The target is a protein annotated as part of a plasmid stabilization system. Its binding site is mostly helical, with a contribution from a strand, and mixes hydrophobic and charged side chains. The binder is an antibody Fv, numbered sequentially along each chain.

Target sequence: MTNLILSSSFKRSFKALIKRKPDFKQKIESKLRLLADDPYNPILRTHKLKGKLSGAWACTVEYDCRIVFCFEQNQETLEEEINLIDIGTHDEVY

Starting Fv: VH: QITLKESGPTLVKPTQTLTLTCSFSGFSLSTPGTRVGWIRQPPGKALEWLALITGDGYKEHTTSLKTRLTISKDTSKNQVVLTMTNMDPVDTATYYCARSAPGPGGKDYYIYIWGQGTTVTVSS VL: ELVLTQPPSVSAAPGQKVTISCSGSSSNMEILDVSWYQQLPGTAPKLLIYDDDERPSGIPDRFSGSKSGTSATLGITGLQTGDEADYYCGTRMFIYFIWVFGGGTELTVL

Here is the predicted structure of the unmutated complex.
């Protein structure tokens, strides 16, 4: 299990998305559980991003919805962590 | 009308294994989003969540007791069973089973229907 | 790890208003939904508030909930002696179904 760190930007975007689409909350949390378990699970369609988001990754929740994240290392434990950066439709996050 | 009732021994000796059964009616674990779990409360102390199980067999346990707890279900009998190994006097408590489900509007899950509880004493 | 902190006790006179706070140890509480439970002496807990501020059917509107940042608040107006109970806030961890309760608050109506 990889530790997920929720950035302020992710929390803000998540709240806004859930207000618009309440039924997505459980779908997003289901995908985040998969991401914490194995970020390379084929269902997630995890991939590297390019351009202004170079160094970040994305995975698919459903339809047009993406979670944007980075792999980071905890400086004290040296363990890999996932920093959740943003969530939204393709146009909103890219 | 939804009801849950806890059953099992009321007295257990230290080191023994506790087995509690939650029997419920008015819903099925097959209902999407439904979860049945266990919470305990030592005399005069706060509520402590223990574990839950879903209809498809997903389970969660409180981290501090994970190695001592087993939760299982029999969907056809409308029962959920909690097993707790190596009982100690500090485990003396009232044990509740409870149902959690999405509220109206579907925003999140919360624990909304509790059984009456069963008091278990762990004593030599 | 999320810890919910409540005052151990509060008191007020009949007819008055009281508030009970529930402070989260993590900023992630901002996106979690808080429930409140009433436990009358010798009884099982009963749901008062869910989704931060919603009342189940049968709960009078003198019970209210709110959340701002990492702090949730239960408000009770028109206090009655029958409101003497322990009150617990609770929530679940983000993405997991692990539940956390506050330490509870004993309400005394004097």
């Amino acid at each position: 299990m990889t530790n997920l760190i929720l950035s302020s930007s992710f929390k803000r975007s998540f709240k806004a998305l859930i207000k618009r689409k309440p039924d997505f909350k459980q779908k997003i949390e289901s995908k985040l559980r998969l991401l914490a378990d194995d970020p390379y699970n084929p269902i997630l369609r995890t991939h590297k991003l390019k351009g202004k988001l170079s160094g970040a990754w994305a995975c698919t929740v459903e339809y047009d919805c993406r979670i944007v994240f980075c792999f980071e290392q905890n400086q004290e434990t040296l363990e890999e962590e996932i920093n959740l950066i943003d969530i939204g439709t393709h146009d909103e996050v890219y | 009308q939804i009801t849950l009732k806890e059953s099992g021994p009321t007295l257990v000796k230290p080191t023994q294994t506790l087995t509690l059964t939650c029997s419920f009616s008015g819903f099925s674990l097959s209902t999407p989003g439904t979860r049945v779990g266990w919470i305990r409360q030592p005399p005069g102390k706060a509520l402590e969540w223990l574990a839950l199980i879903t209809g498809d067999g997903y389970k969660e346990h409180t981290t501090s007791l994970k190695t001592r707890l087993t939760i299982s279900k029999d969907t056809s009998k409308n029962q959920v069973v909690l097993t707790m190994t190596n009982m100690d006097p500090v485990d003396t408590a009232t044990y509740y089973c409870a149902r959690s489900a999405p509220g109206p509007g579907g925003k999140d899950y919360y624990i909304y229907i509790w059984g009456q509880g069963t008091t278990v004493t762990v004593s030599s | 790890e999320l810890v919910l902190t409540q005052p151990p006790s509060v008191s007020a006179a009949p007819g008055q208003k009281v508030t009970i706070s529930c402070s989260g140890s993590s900023s992630n509480m901002e996106i979690l939904d808080v429930s409140w439970y009433q436990q009358l002496p010798g009884t099982a807990p009963k749901l008062l508030i869910y989704d931060d501020d919603e009342r189940p059917s049968g709960i009078p509107d003198r019970f209210s909930g709110s959340k701002s940042g990492t702090s949730a608040t239960l408000g009770i107006t028109g206090l009655q002696t029958g409101d003497e109970a322990d009150y617990y806030c609770g929530t679940r961890m983000f993405i997991y179904f692990i539940w956390v309760f506050g330490g509870g608050t004993e309400l005394t109506v004097l």

All complexes here are modeled, and every outcome is a prediction drawn from them, not a measurement.

At the start, light-chain Ile31, Phe94 and Ile95 cover a hydrophobic patch formed by target Leu4, Leu6, Phe10, Phe14 and Leu32. Heavy-chain Asp108 and light-chain Asp33 form salt bridges with target Lys25, while light-chain Arg92 pairs with target Glu29. Each mutant is built on and compared with the baseline, the best design so far.

## Mutant 1

Heavy-chain Gly57Asp + Pro102Leu is predicted to weaken binding. Neither original residue, in CDR-H2 and CDR-H3 respectively, holds a steady contact with the target, and the mutant cannot be placed reliably, so contacts do not explain the loss. Glycine and proline often set loop shape, which may matter here.

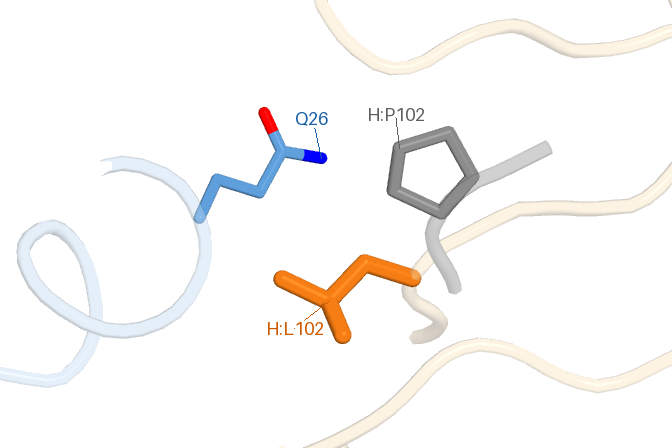
Heavy-chain Pro102Leu near target Gln26, with the old side chain in gray, the new one in orange and the target in blue. Throughout, dashed lines are the polar contacts of just the one model drawn; the discussion ignores those that don't recur across predictions.

## Mutant 2

Heavy-chain Tyr58His + light-chain Tyr96Lys is a better predicted binder. In CDR-L3, Tyr96 lies against target Met1 and Arg33, whereas Lys96 only grazes target Glu29. In CDR-H2, His58 gives up the tyrosine's marginal contact with target Arg33. Elsewhere, heavy-chain Asp108 gains a hydrogen bond to target Gln26.

Removing aromatic bulk may let the loops settle differently, although neither replacement can be credited alone. Both enter the baseline.

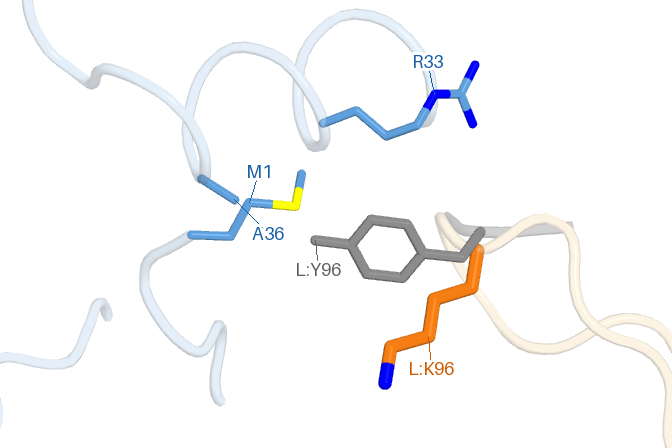
Light-chain Tyr96Lys with target Met1, Arg33 and Ala36.

## Mutant 3

The calculation strongly disfavors heavy-chain Lys107Phe + light-chain Asp33Trp + Phe94Tyr. In the baseline, heavy-chain Lys107 rests on target Pro22, light-chain Asp33 pairs with target Lys25, and light-chain Phe94 sits among target Leu6, Phe10, Phe14, Glu29 and Leu32.

The mutant has no dependable pose. Tryptophan cannot keep the salt bridge, and a tyrosine hydroxyl may be costly to bury in a largely nonpolar pocket, but these effects cannot be separated.

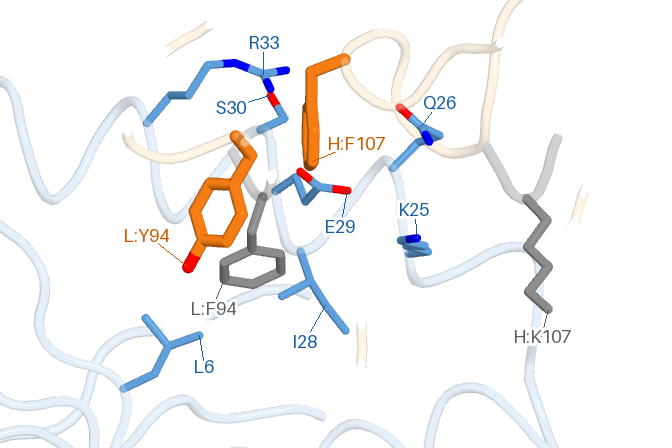
Light-chain Phe94Tyr and heavy-chain Lys107Phe overlaid on the baseline pose, with target Leu6, Lys25, Gln26 and Glu29.

## Mutant 4

Light-chain Arg92His + Phe97Trp is inferior by the score. Within CDR-L3, His92 loses the salt bridge to target Glu29. Trp97 keeps the contact with target Arg33 and adds packing and a hydrogen bond to Glu29.

The surroundings shift too: heavy-chain Glu60 gains a salt bridge to target Arg33, while heavy-chain Asp108 loses its bond to target Gln26 and light-chain Ile31 leaves target Leu6. The new contacts apparently do not repay the lost ones.

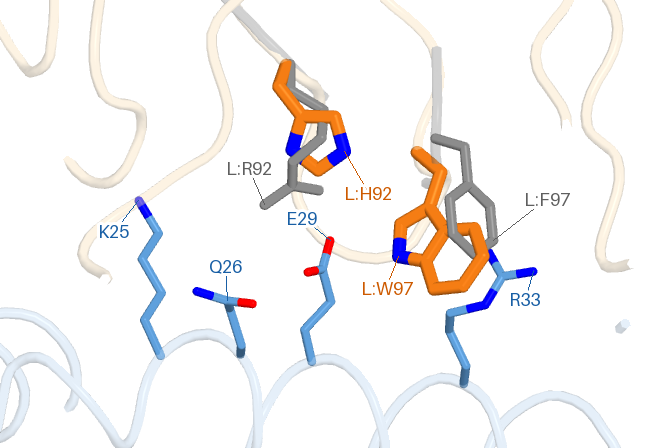
Light-chain Arg92His and Phe97Trp with target Lys25, Gln26, Glu29 and Arg33.

## Mutant 5

Heavy-chain Tyr109Gln + light-chain Glu30Trp is a far poorer predicted binder. Tyr109 in CDR-H3 normally leans on target Gln26, and Glu30 in CDR-L1 just reaches target Lys15. The new contacts are too uncertain to read. Losing an aromatic packing surface could hurt, as could trading an acid for a bulky ring beside a lysine.

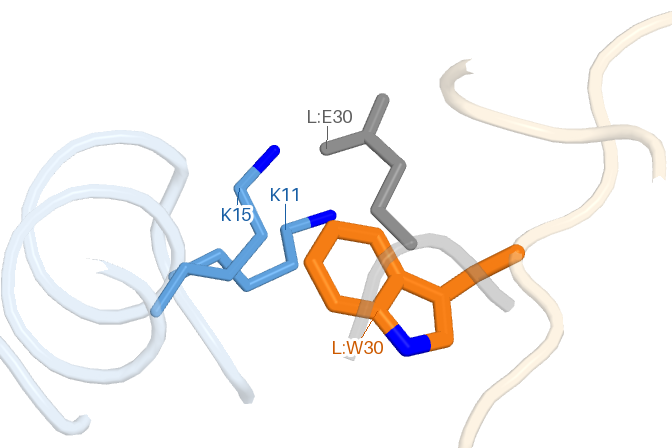
Light-chain Glu30Trp overlaid on the baseline pose, with target Lys11 and Lys15.

## Mutant 6

Heavy-chain Lys107Tyr + light-chain Arg92His + Met93Val is predicted to weaken binding greatly. Beforehand, Lys107 touches target Pro22 and makes a backbone hydrogen bond with target Gln26, while Arg92 pairs with target Glu29 and Met93 merely brushes it.

No trustworthy arrangement emerges for the mutant. Histidine, short and mostly neutral, is probably a weak substitute in that salt bridge, though the other replacements may share the blame.

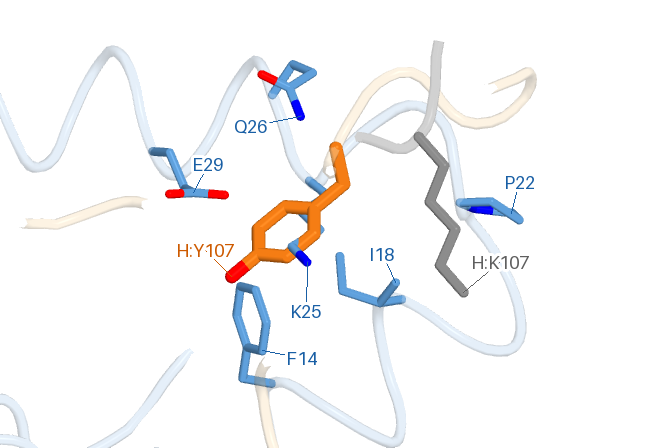
Heavy-chain Lys107Tyr overlaid on the baseline pose, with target Ile18, Pro22, Lys25 and Gln26.

## Mutant 7

Heavy-chain Gly55Ser + light-chain Asn28Asp + Ile31Val is disfavored by the calculation. In CDR-L1, Asp28 turns a hydrogen bond with target Lys11 into a salt bridge. The shorter Val31 retains target Lys11, Phe14 and Lys15 but no longer reaches Leu6.

Heavy-chain position 55 has no steady contact either way, and heavy-chain Asp108 loses its bond to target Gln26. An added salt bridge therefore does not guarantee a net gain.

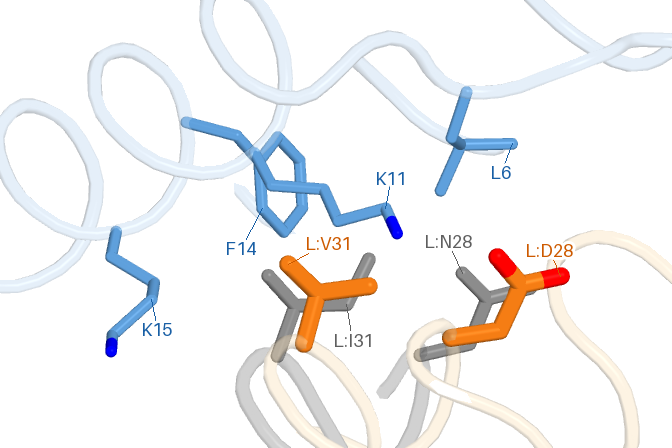
Light-chain Asn28Asp and Ile31Val with target Leu6, Lys11, Phe14 and Lys15.

## Mutant 8

Heavy-chain Gly105Tyr + light-chain Ile95Met is far inferior by the score. Ile95 fits against target Leu4, Glu29 and Leu32, with backbone hydrogen bonds to target Glu29 and Arg33. Gly105 in CDR-H3 skims target Asp23.

The mutant's placement is unresolved. Flexible methionine may fit less snugly than branched isoleucine, or tyrosine may distort the glycine-rich heavy-chain loop.

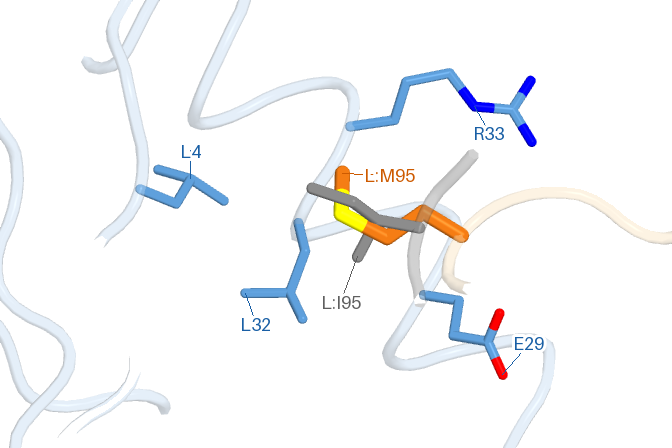
Light-chain Ile95Met with target Leu4, Glu29, Leu32 and Arg33.

## Mutant 9

With light-chain Ile95Thr + Phe97Val, binding is predicted to weaken sharply. In the baseline, Ile95 covers target Leu4 and Leu32, and Phe97 lies along target Arg33. Modeling gives no firm view of the new contacts. Both replacements shrink the side chain and threonine adds polarity, so a loss of hydrophobic packing is a plausible cause.

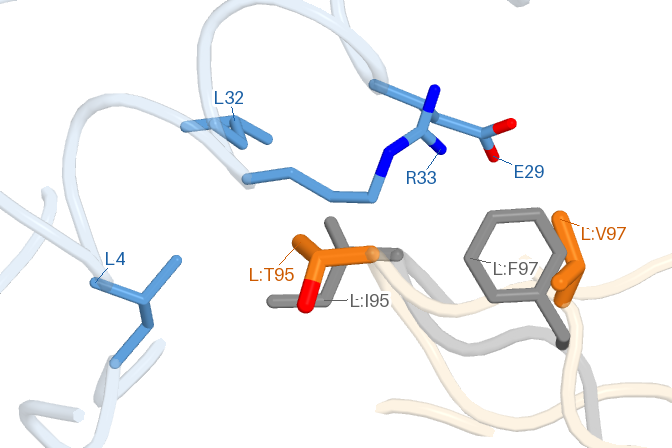
Light-chain Ile95Thr and Phe97Val with target Leu4, Glu29, Leu32 and Arg33.

## Mutant 10

Light-chain Ile31Asn + Arg92Asn + Ile95Phe is strongly disfavored by the calculation. Both isoleucines sit on the target's hydrophobic patch, and Arg92 supplies the countercharge to target Glu29.

Without a credible pose, the reasons are inferred from chemistry. Asn31 brings an amide to a nonpolar surface, Asn92 has no charge, and Phe95 may be too large for the space beside target Leu4 and Leu32.

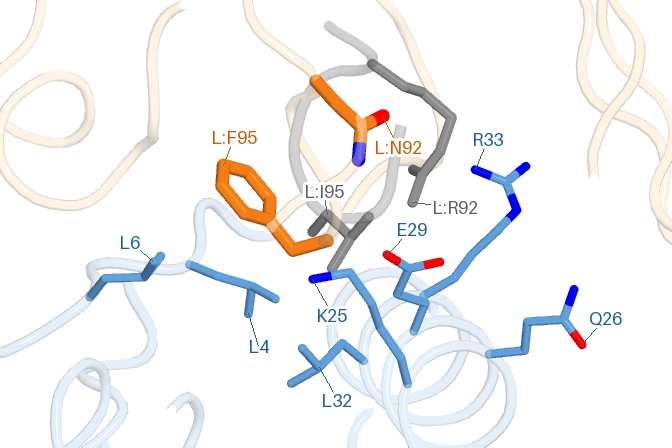
Light-chain Arg92Asn and Ile95Phe with target Leu4, Lys25, Glu29, Leu32 and Arg33.

## Mutant 11

Heavy-chain Glu60Asp + Lys107Arg + light-chain Arg92Lys is predicted to strengthen binding. Arg107 keeps the contacts with target Pro22 and Gln26 and extends onto Ile18. Lys92 preserves the salt bridge to target Glu29 without arginine's close approach to the positive target Lys25. Light-chain Ile31 gains a backbone hydrogen bond to that lysine, while heavy-chain position 60 has no steady contact before or after.

Broader packing and less repulsion could both contribute, with every charge preserved. All three replacements join the baseline.

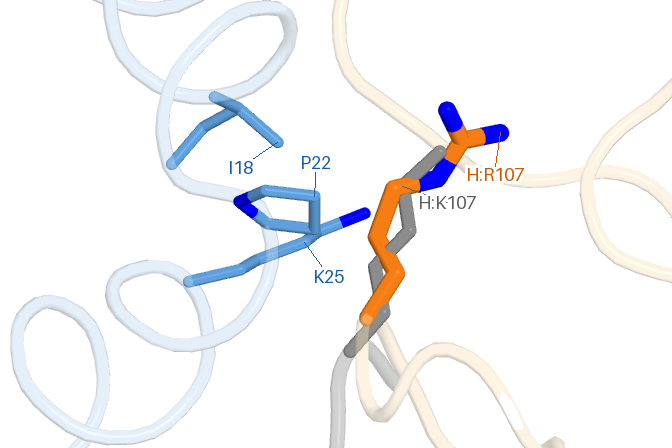
Heavy-chain Lys107Arg with target Ile18, Pro22 and Lys25.

## Mutant 12

Heavy-chain Gly33Asn + light-chain Pro56Ala leaves predicted binding about the same. Asn33 in CDR-H1 makes a glancing contact with target Gln26 that glycine lacks, and position 56 in CDR-L2 stays out of the interface. Such peripheral changes seem to matter little, and neither is kept.

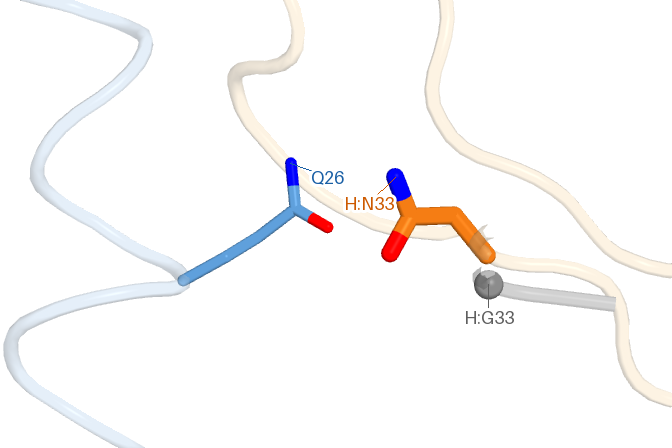
Heavy-chain Gly33Asn with target Gln26.

## Mutant 13

Light-chain Ile31Val + Glu54Lys is roughly level with the baseline by the score. Val31 gives up packing against target Leu6 and Lys15 but keeps Lys11, Phe14 and the backbone bond to Lys25. Light-chain Glu30 now rests against target Lys15, perhaps compensating. Position 54 in CDR-L2 makes no lasting contact with either charge. The baseline stands.

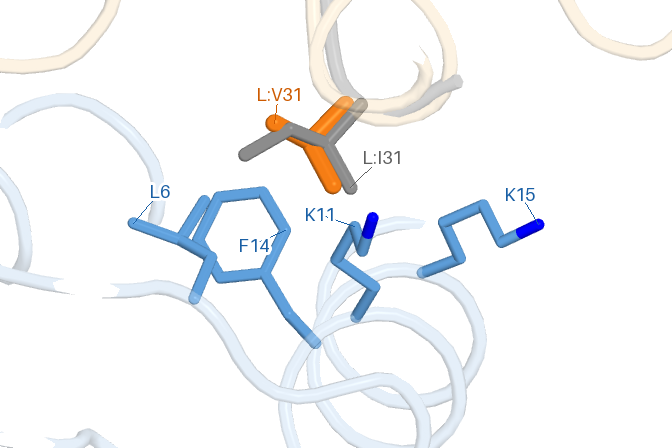
Light-chain Ile31Val with target Leu6, Lys11, Phe14 and Lys15.

## Mutant 14

The calculation is largely indifferent to heavy-chain Gly33Asn + light-chain Asn28Asp + Ile31Val. Asp28 exchanges faint contacts for a salt bridge with target Lys11, Val31 again loses target Leu6 and Lys15, and Asn33 finds no steady partner. Gain and loss may cancel, and nothing is carried forward.

The same light-chain pair appears in the disfavored mutant 7, which suggests that the earlier loss depends on heavy-chain Gly55Ser or on the different baseline.

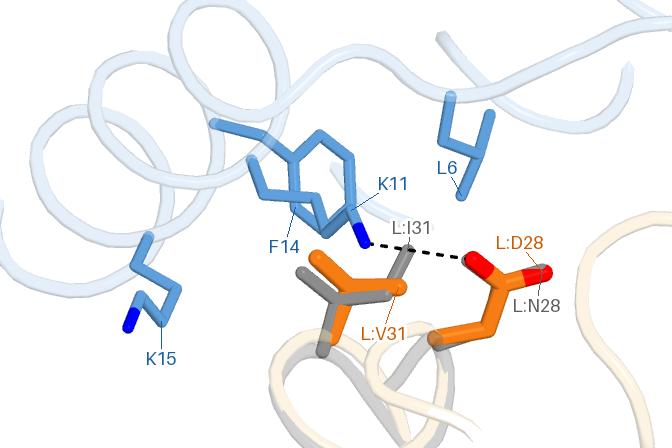
Light-chain Asn28Asp and Ile31Val beside target Leu6, Lys11, Phe14 and Lys15.

## Mutant 15

Heavy-chain Pro102Leu + Gly106Ala + Arg107Lys is a comparable predicted binder and is not adopted. Within CDR-H3, Leu102 gains packing against target Gln26, while Ala106 loses slight contacts with target Pro22 and Asp23. Lys107 keeps target Ile18 and Pro22 but lacks the backbone bond to Gln26.

Lysine can thus reach Ile18 too, which cautions against crediting arginine alone for mutant 11.

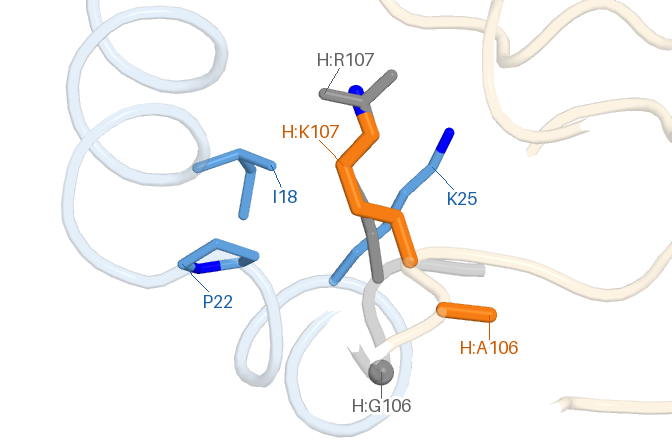
Heavy-chain Gly106Ala and Arg107Lys with target Ile18, Pro22 and Lys25.

## The resulting design

The best design is mutant 11, carrying heavy-chain Tyr58His + Glu60Asp + Lys107Arg and light-chain Arg92Lys + Tyr96Lys. It is far superior to the start by the score, and its interface is modeled with moderate confidence.

Final Fv: VH: QITLKESGPTLVKPTQTLTLTCSFSGFSLSTPGTRVGWIRQPPGKALEWLALITGDGHKDHTTSLKTRLTISKDTSKNQVVLTMTNMDPVDTATYYCARSAPGPGGRDYYIYIWGQGTTVTVSS VL: ELVLTQPPSVSAAPGQKVTISCSGSSSNMEILDVSWYQQLPGTAPKLLIYDDDERPSGIPDRFSGSKSGTSATLGITGLQTGDEADYYCGTKMFIKFIWVFGGGTELTVL

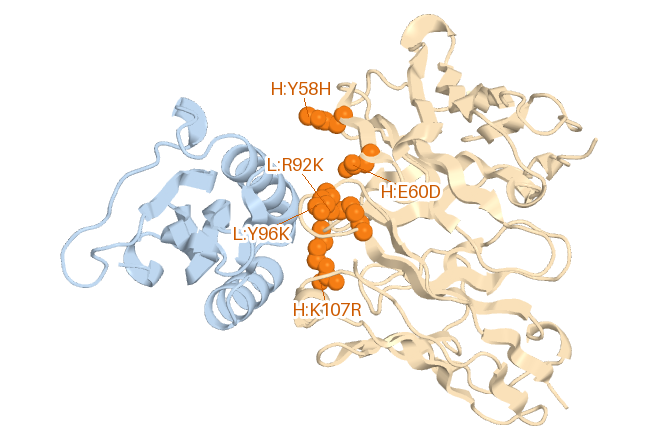
The final complex, with the target in pale blue, the binder in pale orange and side chains that differ from the start as orange spheres.

## What this target wants

The predictions favor a hydrophobic center supplied by the light chain: phenylalanine at 94 and isoleucine at 95 over the target's leucines and phenylalanines, with Phe97 along target Arg33. Light-chain position 31 suits a branched aliphatic residue, and valine is tolerated in the final background.

Around that center, they favor matched charges: heavy-chain Asp108 and light-chain Asp33 facing target Lys25, and a cation at light-chain 92 facing target Glu29, where lysine appears to avoid repulsion. Heavy-chain 107 suits arginine or lysine across target Ile18 and Pro22. Heavy-chain Tyr109 against target Gln26 and light-chain Ser27 bonded to target Lys11 complete the rim.

The calculation disfavors mutants that neutralize light-chain 92, replace light-chain Phe94 or Ile95, or put an aromatic ring at heavy-chain 107. Each of these changes comes with other replacements, so its individual cost remains an inference.